# Fitting a minibinder to the loops and strands of a cystatin-B-like protein

This site posed an awkward chemical problem. Its loops were rich in glycine, which offers backbone but no side chain to grip, and they carried neighboring lysines, whose greasy stems end in positive charges. A binder had to accommodate these along with a mixture of polar and nonpolar groups on the nearby strands.

The target was a cystatin-B-like protein from the bichir family, Polypteridae, possibly a single domain of it: MAEVHGGWTAIKPADSNVKAICKEVRPDVEKRVGKSFEEFTPLQYTSLQKKGIDYWIKVHVGGEDSLHMKAHHSFGTFGEGTKIIIVDAKKSADELVPK

The starting design was a 94-residue minibinder: SLAGFSRPTLLLAYVASYNMLQYRRRQREQGNGAVTEEEEKEDKILTSLMKRLDKALGDDDGDDEDNQISDDTLAKYSSYKSNRRFVRAFLRRQ

Structure prediction before any mutation:
Amino acid sequence: MAEVHGGWTAIKPADSNVKAICKEVRPDVEKRVGKSFEEFTPLQYTSLQKKGIDYWIKVHVGGEDSLHMKAHHSFGTFGEGTKIIIVDAKKSADELVPK
Amino acid sequence: SLAGFSRPTLLLAYVASYNMLQYRRRQREQGNGAVTEEEEKEDKILTSLMKRLDKALGDDDGDDEDNQISDDTLAKYSSYKSNRRFVRAFLRRQ
């Protein structure tokens, strides 16, 4: 059985919302990884509705390299925002699997 | 009282209420009519409900299956009408 949970959406190409999310979180991702990327292109994602929304996003960073990132977007009483939860270094051929 | 509801039910009520408020906000931004007095009252009820649900749900963003809404369930509640029906039924039961 595939590793996709029943609650996660099918894998989708990056759209305007995910592109905006990636733009928002890029500085934090670069700080965590310790380097500035010359390429940071969202390719595809899946999402899970909770109280906010969890995103798993595949981002191409050059050559055969990609990141698989988990981000959480919240809508709570204390403000809207997106936080990076996980950043995994992957190859572009690696399948995006939410965790 | 919210004490008798399962966590998945509270979560759906939260998301449905949020979607209703967002739908009405988008309608106003597009100039699709003035807000009626009844819509203003409903929006205040929804806002109050969301604050109560926000508190009851807490900041638990864990990976438990009862802390999420499946894509299939979201599809059933994808319209303003379906969200309103759910939230009205929810309010009658609390």

All structures and changes in binding described here were predicted by computation, and none was checked by measurement. Each trial made substitutions in the reference, meaning the best design up to that point.

## The third helix and the loop before it

Trial 1 changed the binder's aspartate 71 to alanine, which was expected to help. Like the aspartate, Ala71 rested against the target's Thr9, but it added a backbone hydrogen bond with the target's Gly7. The binder's Gln68 also bonded to the backbone of the target's Gly6. Removing a charge may have let this segment settle closer. The variant became the reference.

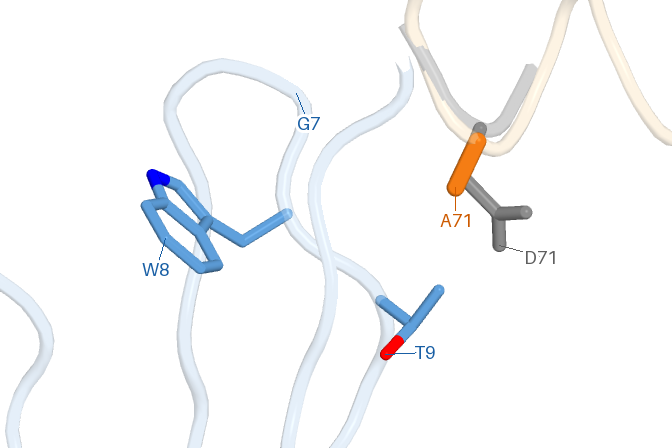
Aspartate 71 to alanine, with the old side chain gray, the new one orange, and the target's Gly7, Trp8 and Thr9 blue. Dashes in these pictures mark polar contacts in a single prediction; the description keeps to bonds found in a majority of the models.

In trial 2, isoleucine 69 to alanine was strongly disfavored by the calculation. The binder's Ile69 had lain against the target's Gln49 and shared a backbone hydrogen bond with it. With alanine, no reliable binding arrangement emerged, suggesting that the larger side chain helped anchor the loop. Isoleucine stayed.

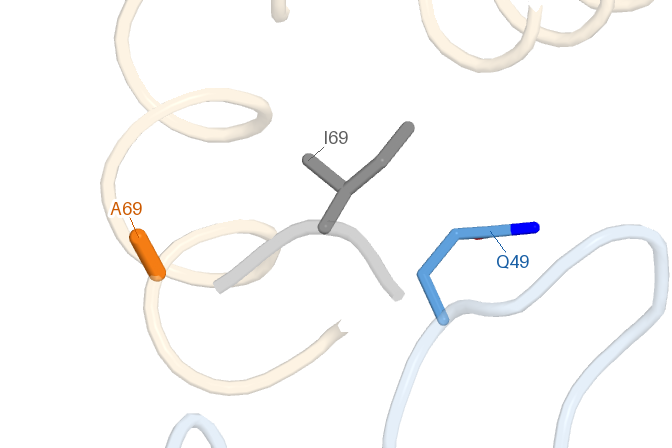
Isoleucine 69 to alanine near the target's Gln49, with the variant overlaid on the earlier design's pose.

Trial 3, leucine 74 to phenylalanine, was expected to hurt and was dropped. Both side chains pressed against the target's Gln49 from the binder's third helix, so the contacts did not explain the difference.

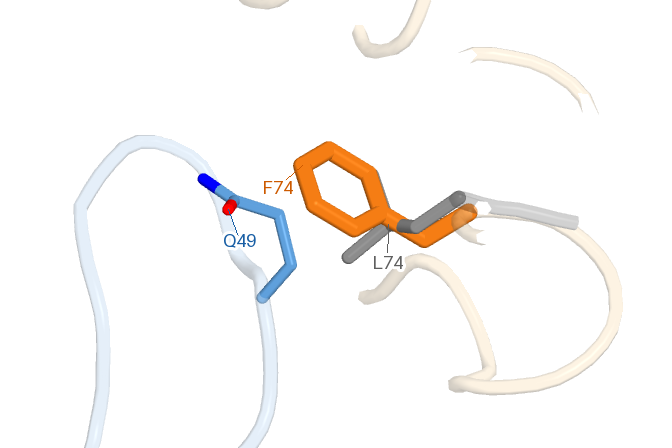
Leucine 74 to phenylalanine beside the target's Gln49.

## Across the binder's helices and loop

Trial 4 combined tyrosine 14 to methionine with isoleucine 69 to leucine, and the calculation strongly disfavored the pair. Met14 kept the tyrosine's contact with the target's Lys51 and also reached its Phe75, while Leu69 preserved the interactions with Gln49. However, the binder shifted on the target, and its Gln68 lost the bond to Gly6. Either substitution could have been responsible, and neither was kept.

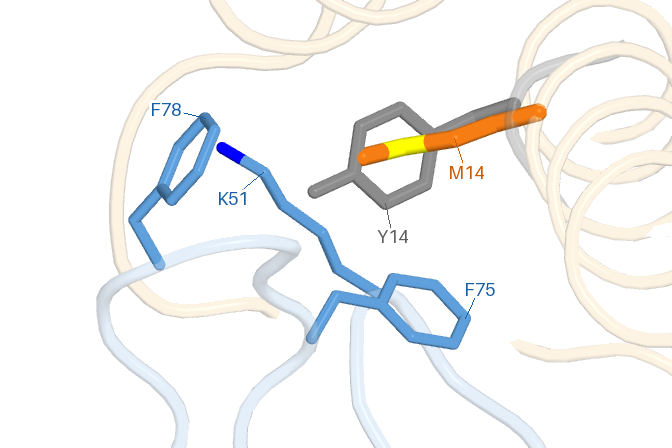
Tyrosine 14 to methionine among the target's Lys51, Phe75 and Phe78.

Alanine 56 to arginine and threonine 73 to isoleucine, together in trial 5, were expected to make little difference. Neither binder position touched the target consistently before or after, which probably explained the indifference. The reference was unchanged.

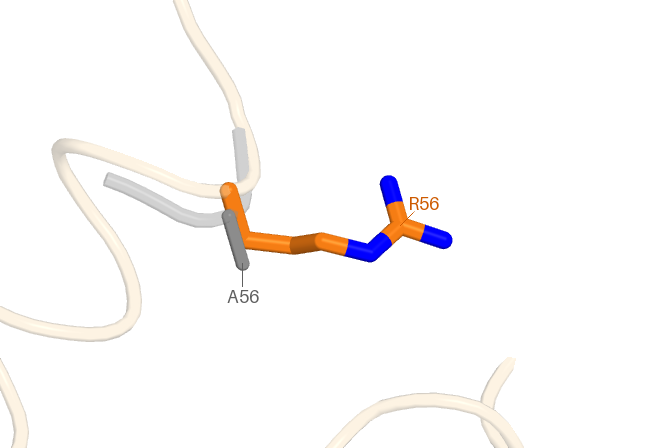
Alanine 56 to arginine, with no target residue near enough to be drawn.

Trial 6 changed alanine 71 to glutamine and was favored by the calculation. Gln71 stayed against the target's Thr9, and a side-chain hydrogen bond to the Gly7 backbone replaced alanine's backbone bond. A neutral amide plausibly suited this spot because it can donate a hydrogen bond, which the original aspartate's carboxylate could not. Elsewhere, the binder's Asp60 engaged the target's Lys50, Lys51 and His72, while the binder's Leu11 left Lys50. Gln71 was carried forward.

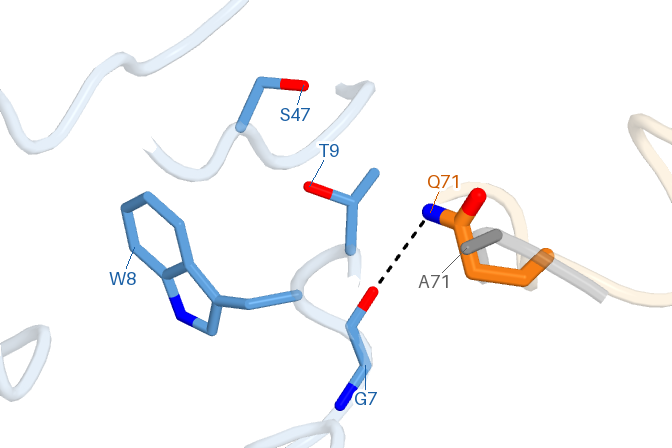
Alanine 71 to glutamine with the target's Gly7, Trp8, Thr9 and Ser47.

Trial 7 paired tyrosine 18 to tryptophan with glutamine 68 to tryptophan, and was expected to help greatly. On the first helix, Tyr18 had touched the target's Phe75 and hydrogen-bonded to its Glu80. Trp18 gave up that bond but lay across Phe75, Gly76 and Glu80. In the loop, Gln68 had leaned on the target's Leu48, whereas Trp68 covered Gly6 and Gly7 too. The binder's Thr47 also met the target's Thr77.

Glycine leaves backbone exposed for a broad, flat ring to lie on, which may explain the gain, although the credit could not be divided between the tryptophans. Both entered the reference.

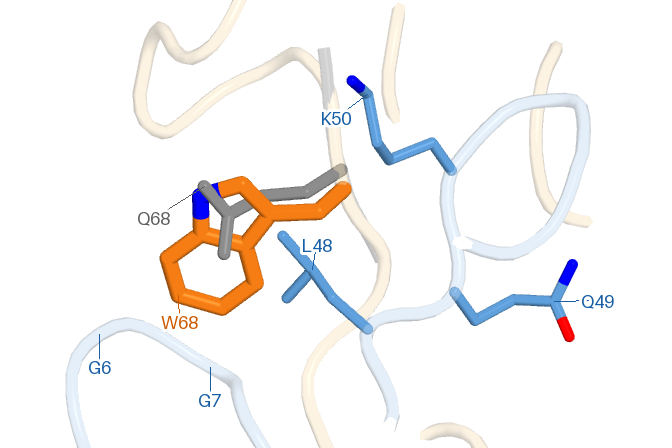
Glutamine 68 to tryptophan with the target's Gly6, Gly7, Leu48, Gln49 and Lys50.

## Around the target's Lys51

In trial 8, glutamine 22 to tyrosine with leucine 57 to glutamate was expected to hurt badly. The binder's Gln22 had only grazed the target's Glu80, and Tyr22 found no lasting partner. Glu57 replaced leucine's packing against the target's Lys51 with a salt bridge. Meanwhile, the binder's Asp54 stopped packing on that lysine and its Gly58 lost a backbone bond to it. Pairing the charge may have been poor compensation for uncovering the lysine's stem, though Tyr22 could have contributed. The pair was discarded.

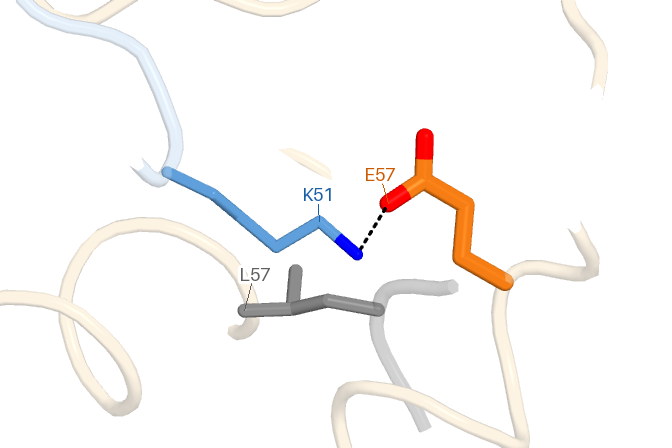
Leucine 57 to glutamate next to the target's Lys51.

The substitution in trial 9, tyrosine 14 to phenylalanine, was disfavored by the calculation. In the reference, Tyr14 packed against the target's Lys51 and Phe75 and hydrogen-bonded to the Phe75 backbone. Phenylalanine kept the packing but had no hydroxyl for the bond. The binder's Trp18 also lost touch with Gly76, so the hydroxyl may have helped position this part of the helix. Tyrosine was retained.

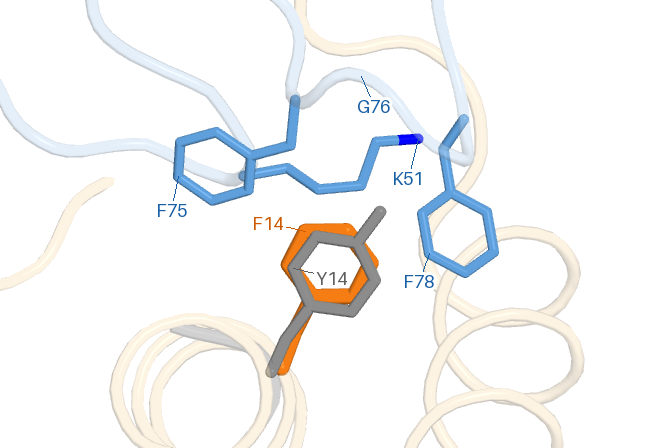
Tyrosine 14 to phenylalanine with the target's Lys51, Phe75, Gly76 and Phe78.

Leucine 57 to methionine and isoleucine 69 to valine made up trial 10, which was expected to hurt. Each new residue kept its target partner, Lys51 and Gln49 respectively. The binder's Arg25 gained a salt bridge with the target's Glu80, but Tyr14 lost its bond to Phe75 and the binder's Asp54 lost its backbone bond to Lys51. Small differences in shape may have disturbed the neighbors, and neither substitution was adopted.

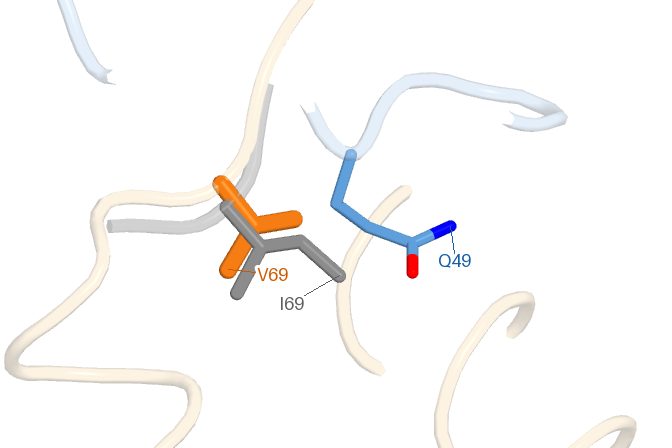
Isoleucine 69 to valine beside the target's Gln49.

Trial 11, tyrosine 14 to glutamine, was heavily disfavored by the calculation. Gln14 still touched the target's Phe75, but lost both the hydrogen bond there and the packing against Lys51. Since phenylalanine had cost less, the ring itself seemed valuable, probably as a flat surface for the lysine's stem. Tyr14 remained.

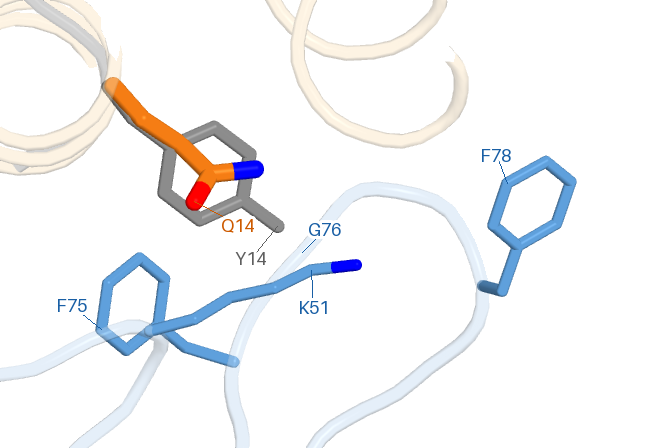
Tyrosine 14 to glutamine with the target's Lys51, Phe75, Gly76 and Phe78.

## The face of the second helix

For trial 12, changing the binder's aspartate 54 to tyrosine was expected to hurt severely. Asp54 had held the target's Lys51 through packing, a backbone hydrogen bond and a salt bridge. Tyr54 kept the packing and reached the target's Phe78, but lost the polar interactions. The binder's Asp60 also lost hydrogen bonds to the target's Lys51, Gly52 and His72. Added aromatic contact apparently could not replace this network, and the variant was set aside.

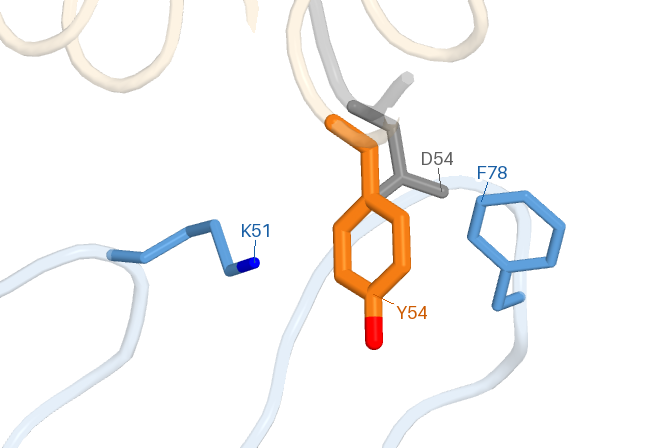
Aspartate 54 to tyrosine with the target's Lys51 and Phe78.

Trial 13 joined valine 15 to aspartate with aspartate 54 to tryptophan, a combination disfavored by the calculation. Asp15 traded valine's packing on the target's Gln49 for a hydrogen bond. Trp54, like the tyrosine, touched the target's Lys51 and Phe78 without a salt bridge, and the binder's Asp60 again lost bonds. The setback was smaller than in trial 12, but either substitution might have accounted for that. Neither was kept.

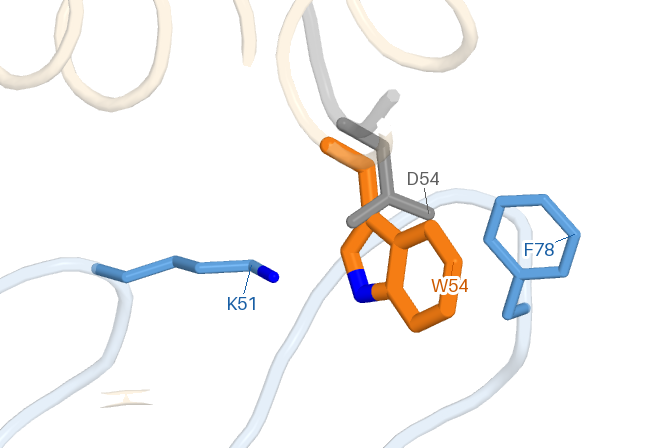
Aspartate 54 to tryptophan with the target's Lys51 and Phe78.

Methionine 50 to valine, in trial 14, was expected to hurt. The binder's Met50 had merely brushed the target's Gly76 and Thr77, and valine brushed only Thr77. Yet the binder's Trp18 lost contact with Glu80, and its Thr47 with Thr77. Methionine may therefore have supported its neighbors, and it stayed.

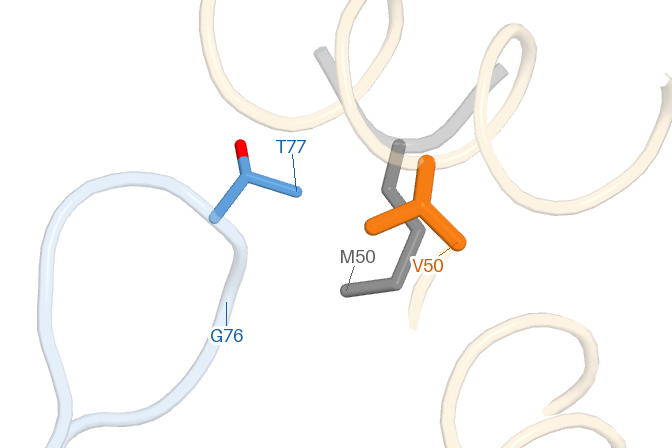
Methionine 50 to valine near the target's Gly76 and Thr77.

The calculation strongly disfavored leucine 57 to phenylalanine in trial 15. The ring still lay against the target's Lys51, but the binder's Asp54 and Gly58 both lost their backbone bonds to that lysine. A bulkier, stiffer side chain probably crowded the arrangement, so leucine was kept.

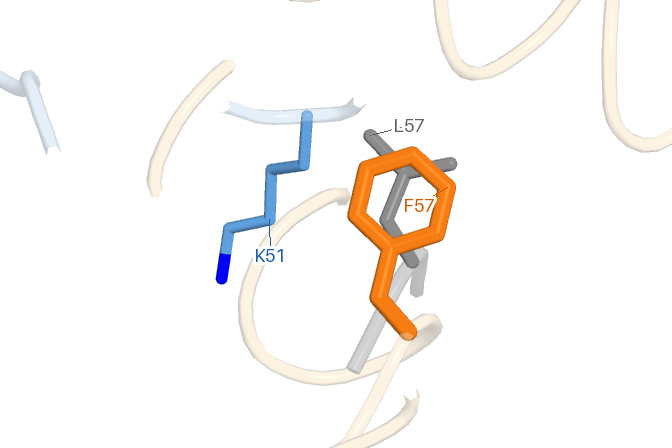
Leucine 57 to phenylalanine against the target's Lys51.

Trial 16 combined aspartate 54 to glutamate with leucine 57 to methionine and was expected to hurt. Met57 maintained contact with the target's Lys51, but Glu54 abandoned that lysine for the target's Phe78, despite keeping its negative charge. The binder's Asp60 also loosened its hold, while Arg25 paired with the target's Glu80. Side-chain length seemed to matter at position 54, although methionine might have shared the blame. The reference stood.

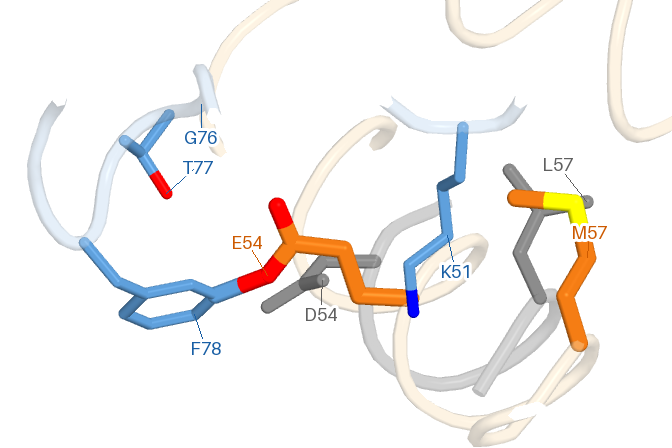
Aspartate 54 to glutamate and leucine 57 to methionine with the target's Lys51, Gly76, Thr77 and Phe78.

In trial 17, methionine 50 to leucine was disfavored by the calculation and was not adopted. Leu50 lost methionine's light touch on the target's Gly76 and Thr77, and the binder's own Thr47 and Lys51 both came away from Thr77. As with valine, a shorter, branched side chain seemed a poor stand-in for flexible methionine.

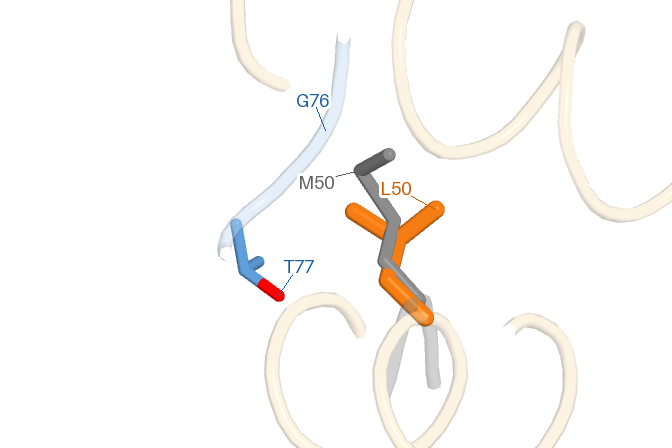
Methionine 50 to leucine near the target's Gly76 and Thr77.

## The glycine-rich edges

Trial 18 changed tryptophan 68 to valine, which was expected to hurt. Valine still touched the target's Leu48 but left Gly6 and Gly7 uncovered. The binder's Asp63 gained contact with Leu48, evidently too little to compensate. This supported the idea that a wide ring suited the glycine surface, and Trp68 remained.

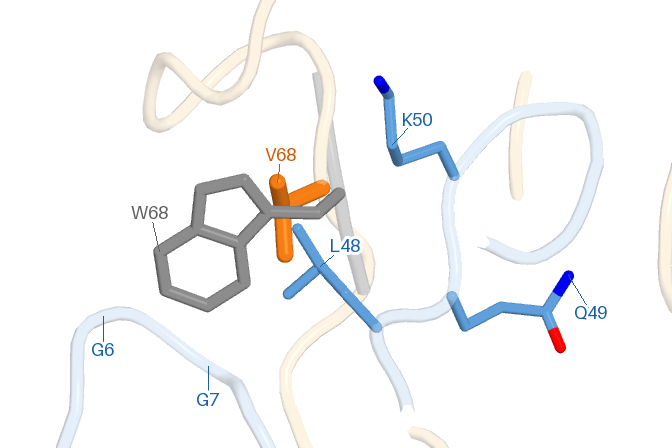
Tryptophan 68 to valine with the target's Gly6, Gly7, Leu48, Gln49 and Lys50.

Alanine 16 to asparagine with tryptophan 18 to tyrosine, in trial 19, was disfavored by the calculation. Binder position 16 stayed clear of the target. Tyr18 kept Phe75 and restored the hydrogen bond to the target's Glu80, but no longer packed on Gly76 or Glu80. The binder's Tyr14 also stopped packing on Phe75. The smaller ring was the likelier cause, though an effect of asparagine on the helix could not be excluded. Both were dropped.

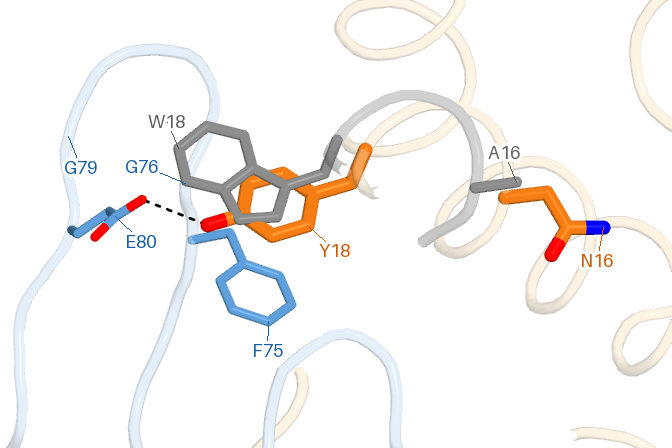
Tryptophan 18 to tyrosine and alanine 16 to asparagine, with the target's Phe75, Gly76, Gly79 and Glu80.

## What this target wants from a binder

The best design came from trial 7. It differed from the start by Trp18, Trp68 and Gln71, had a confidently modelled interface, and was strongly favored over the starting design by the calculation.

Its sequence was: SLAGFSRPTLLLAYVASWNMLQYRRRQREQGNGAVTEEEEKEDKILTSLMKRLDKALGDDDGDDEDNWISQDTLAKYSSYKSNRRFVRAFLRRQ

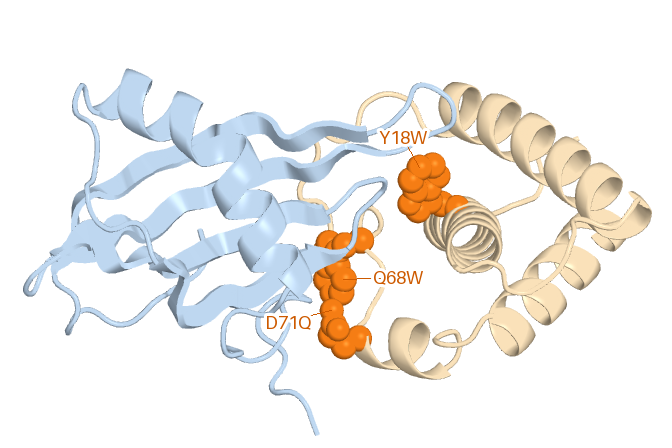
The final complex, with the target pale blue, the binder pale orange and the side chains that differ from the start as orange spheres.

The predictions favored a close fit around the target's Lys51. The binder supplied a short acid at position 54, leucine at 57, and tyrosine at 14, whose ring met the lysine and whose hydroxyl reached the Phe75 backbone. The binder's Gly58 and Asp60 added hydrogen bonds, and methionine at 50 appeared to support contacts with the target's Thr77.

At the target's Gln49, the predictions favored isoleucine at binder position 69 and leucine at 74. Near the target's glycines, they favored tryptophan at 68, probably also at 18, and a neutral hydrogen-bond donor at 71.

The calculation argued against aromatic rings at binder positions 54, 57 and 74, against trimming positions 14, 68 or 69, and against valine or leucine at 50. It also suggested caution about a new salt bridge or hydrogen bond that comes at the expense of existing packing.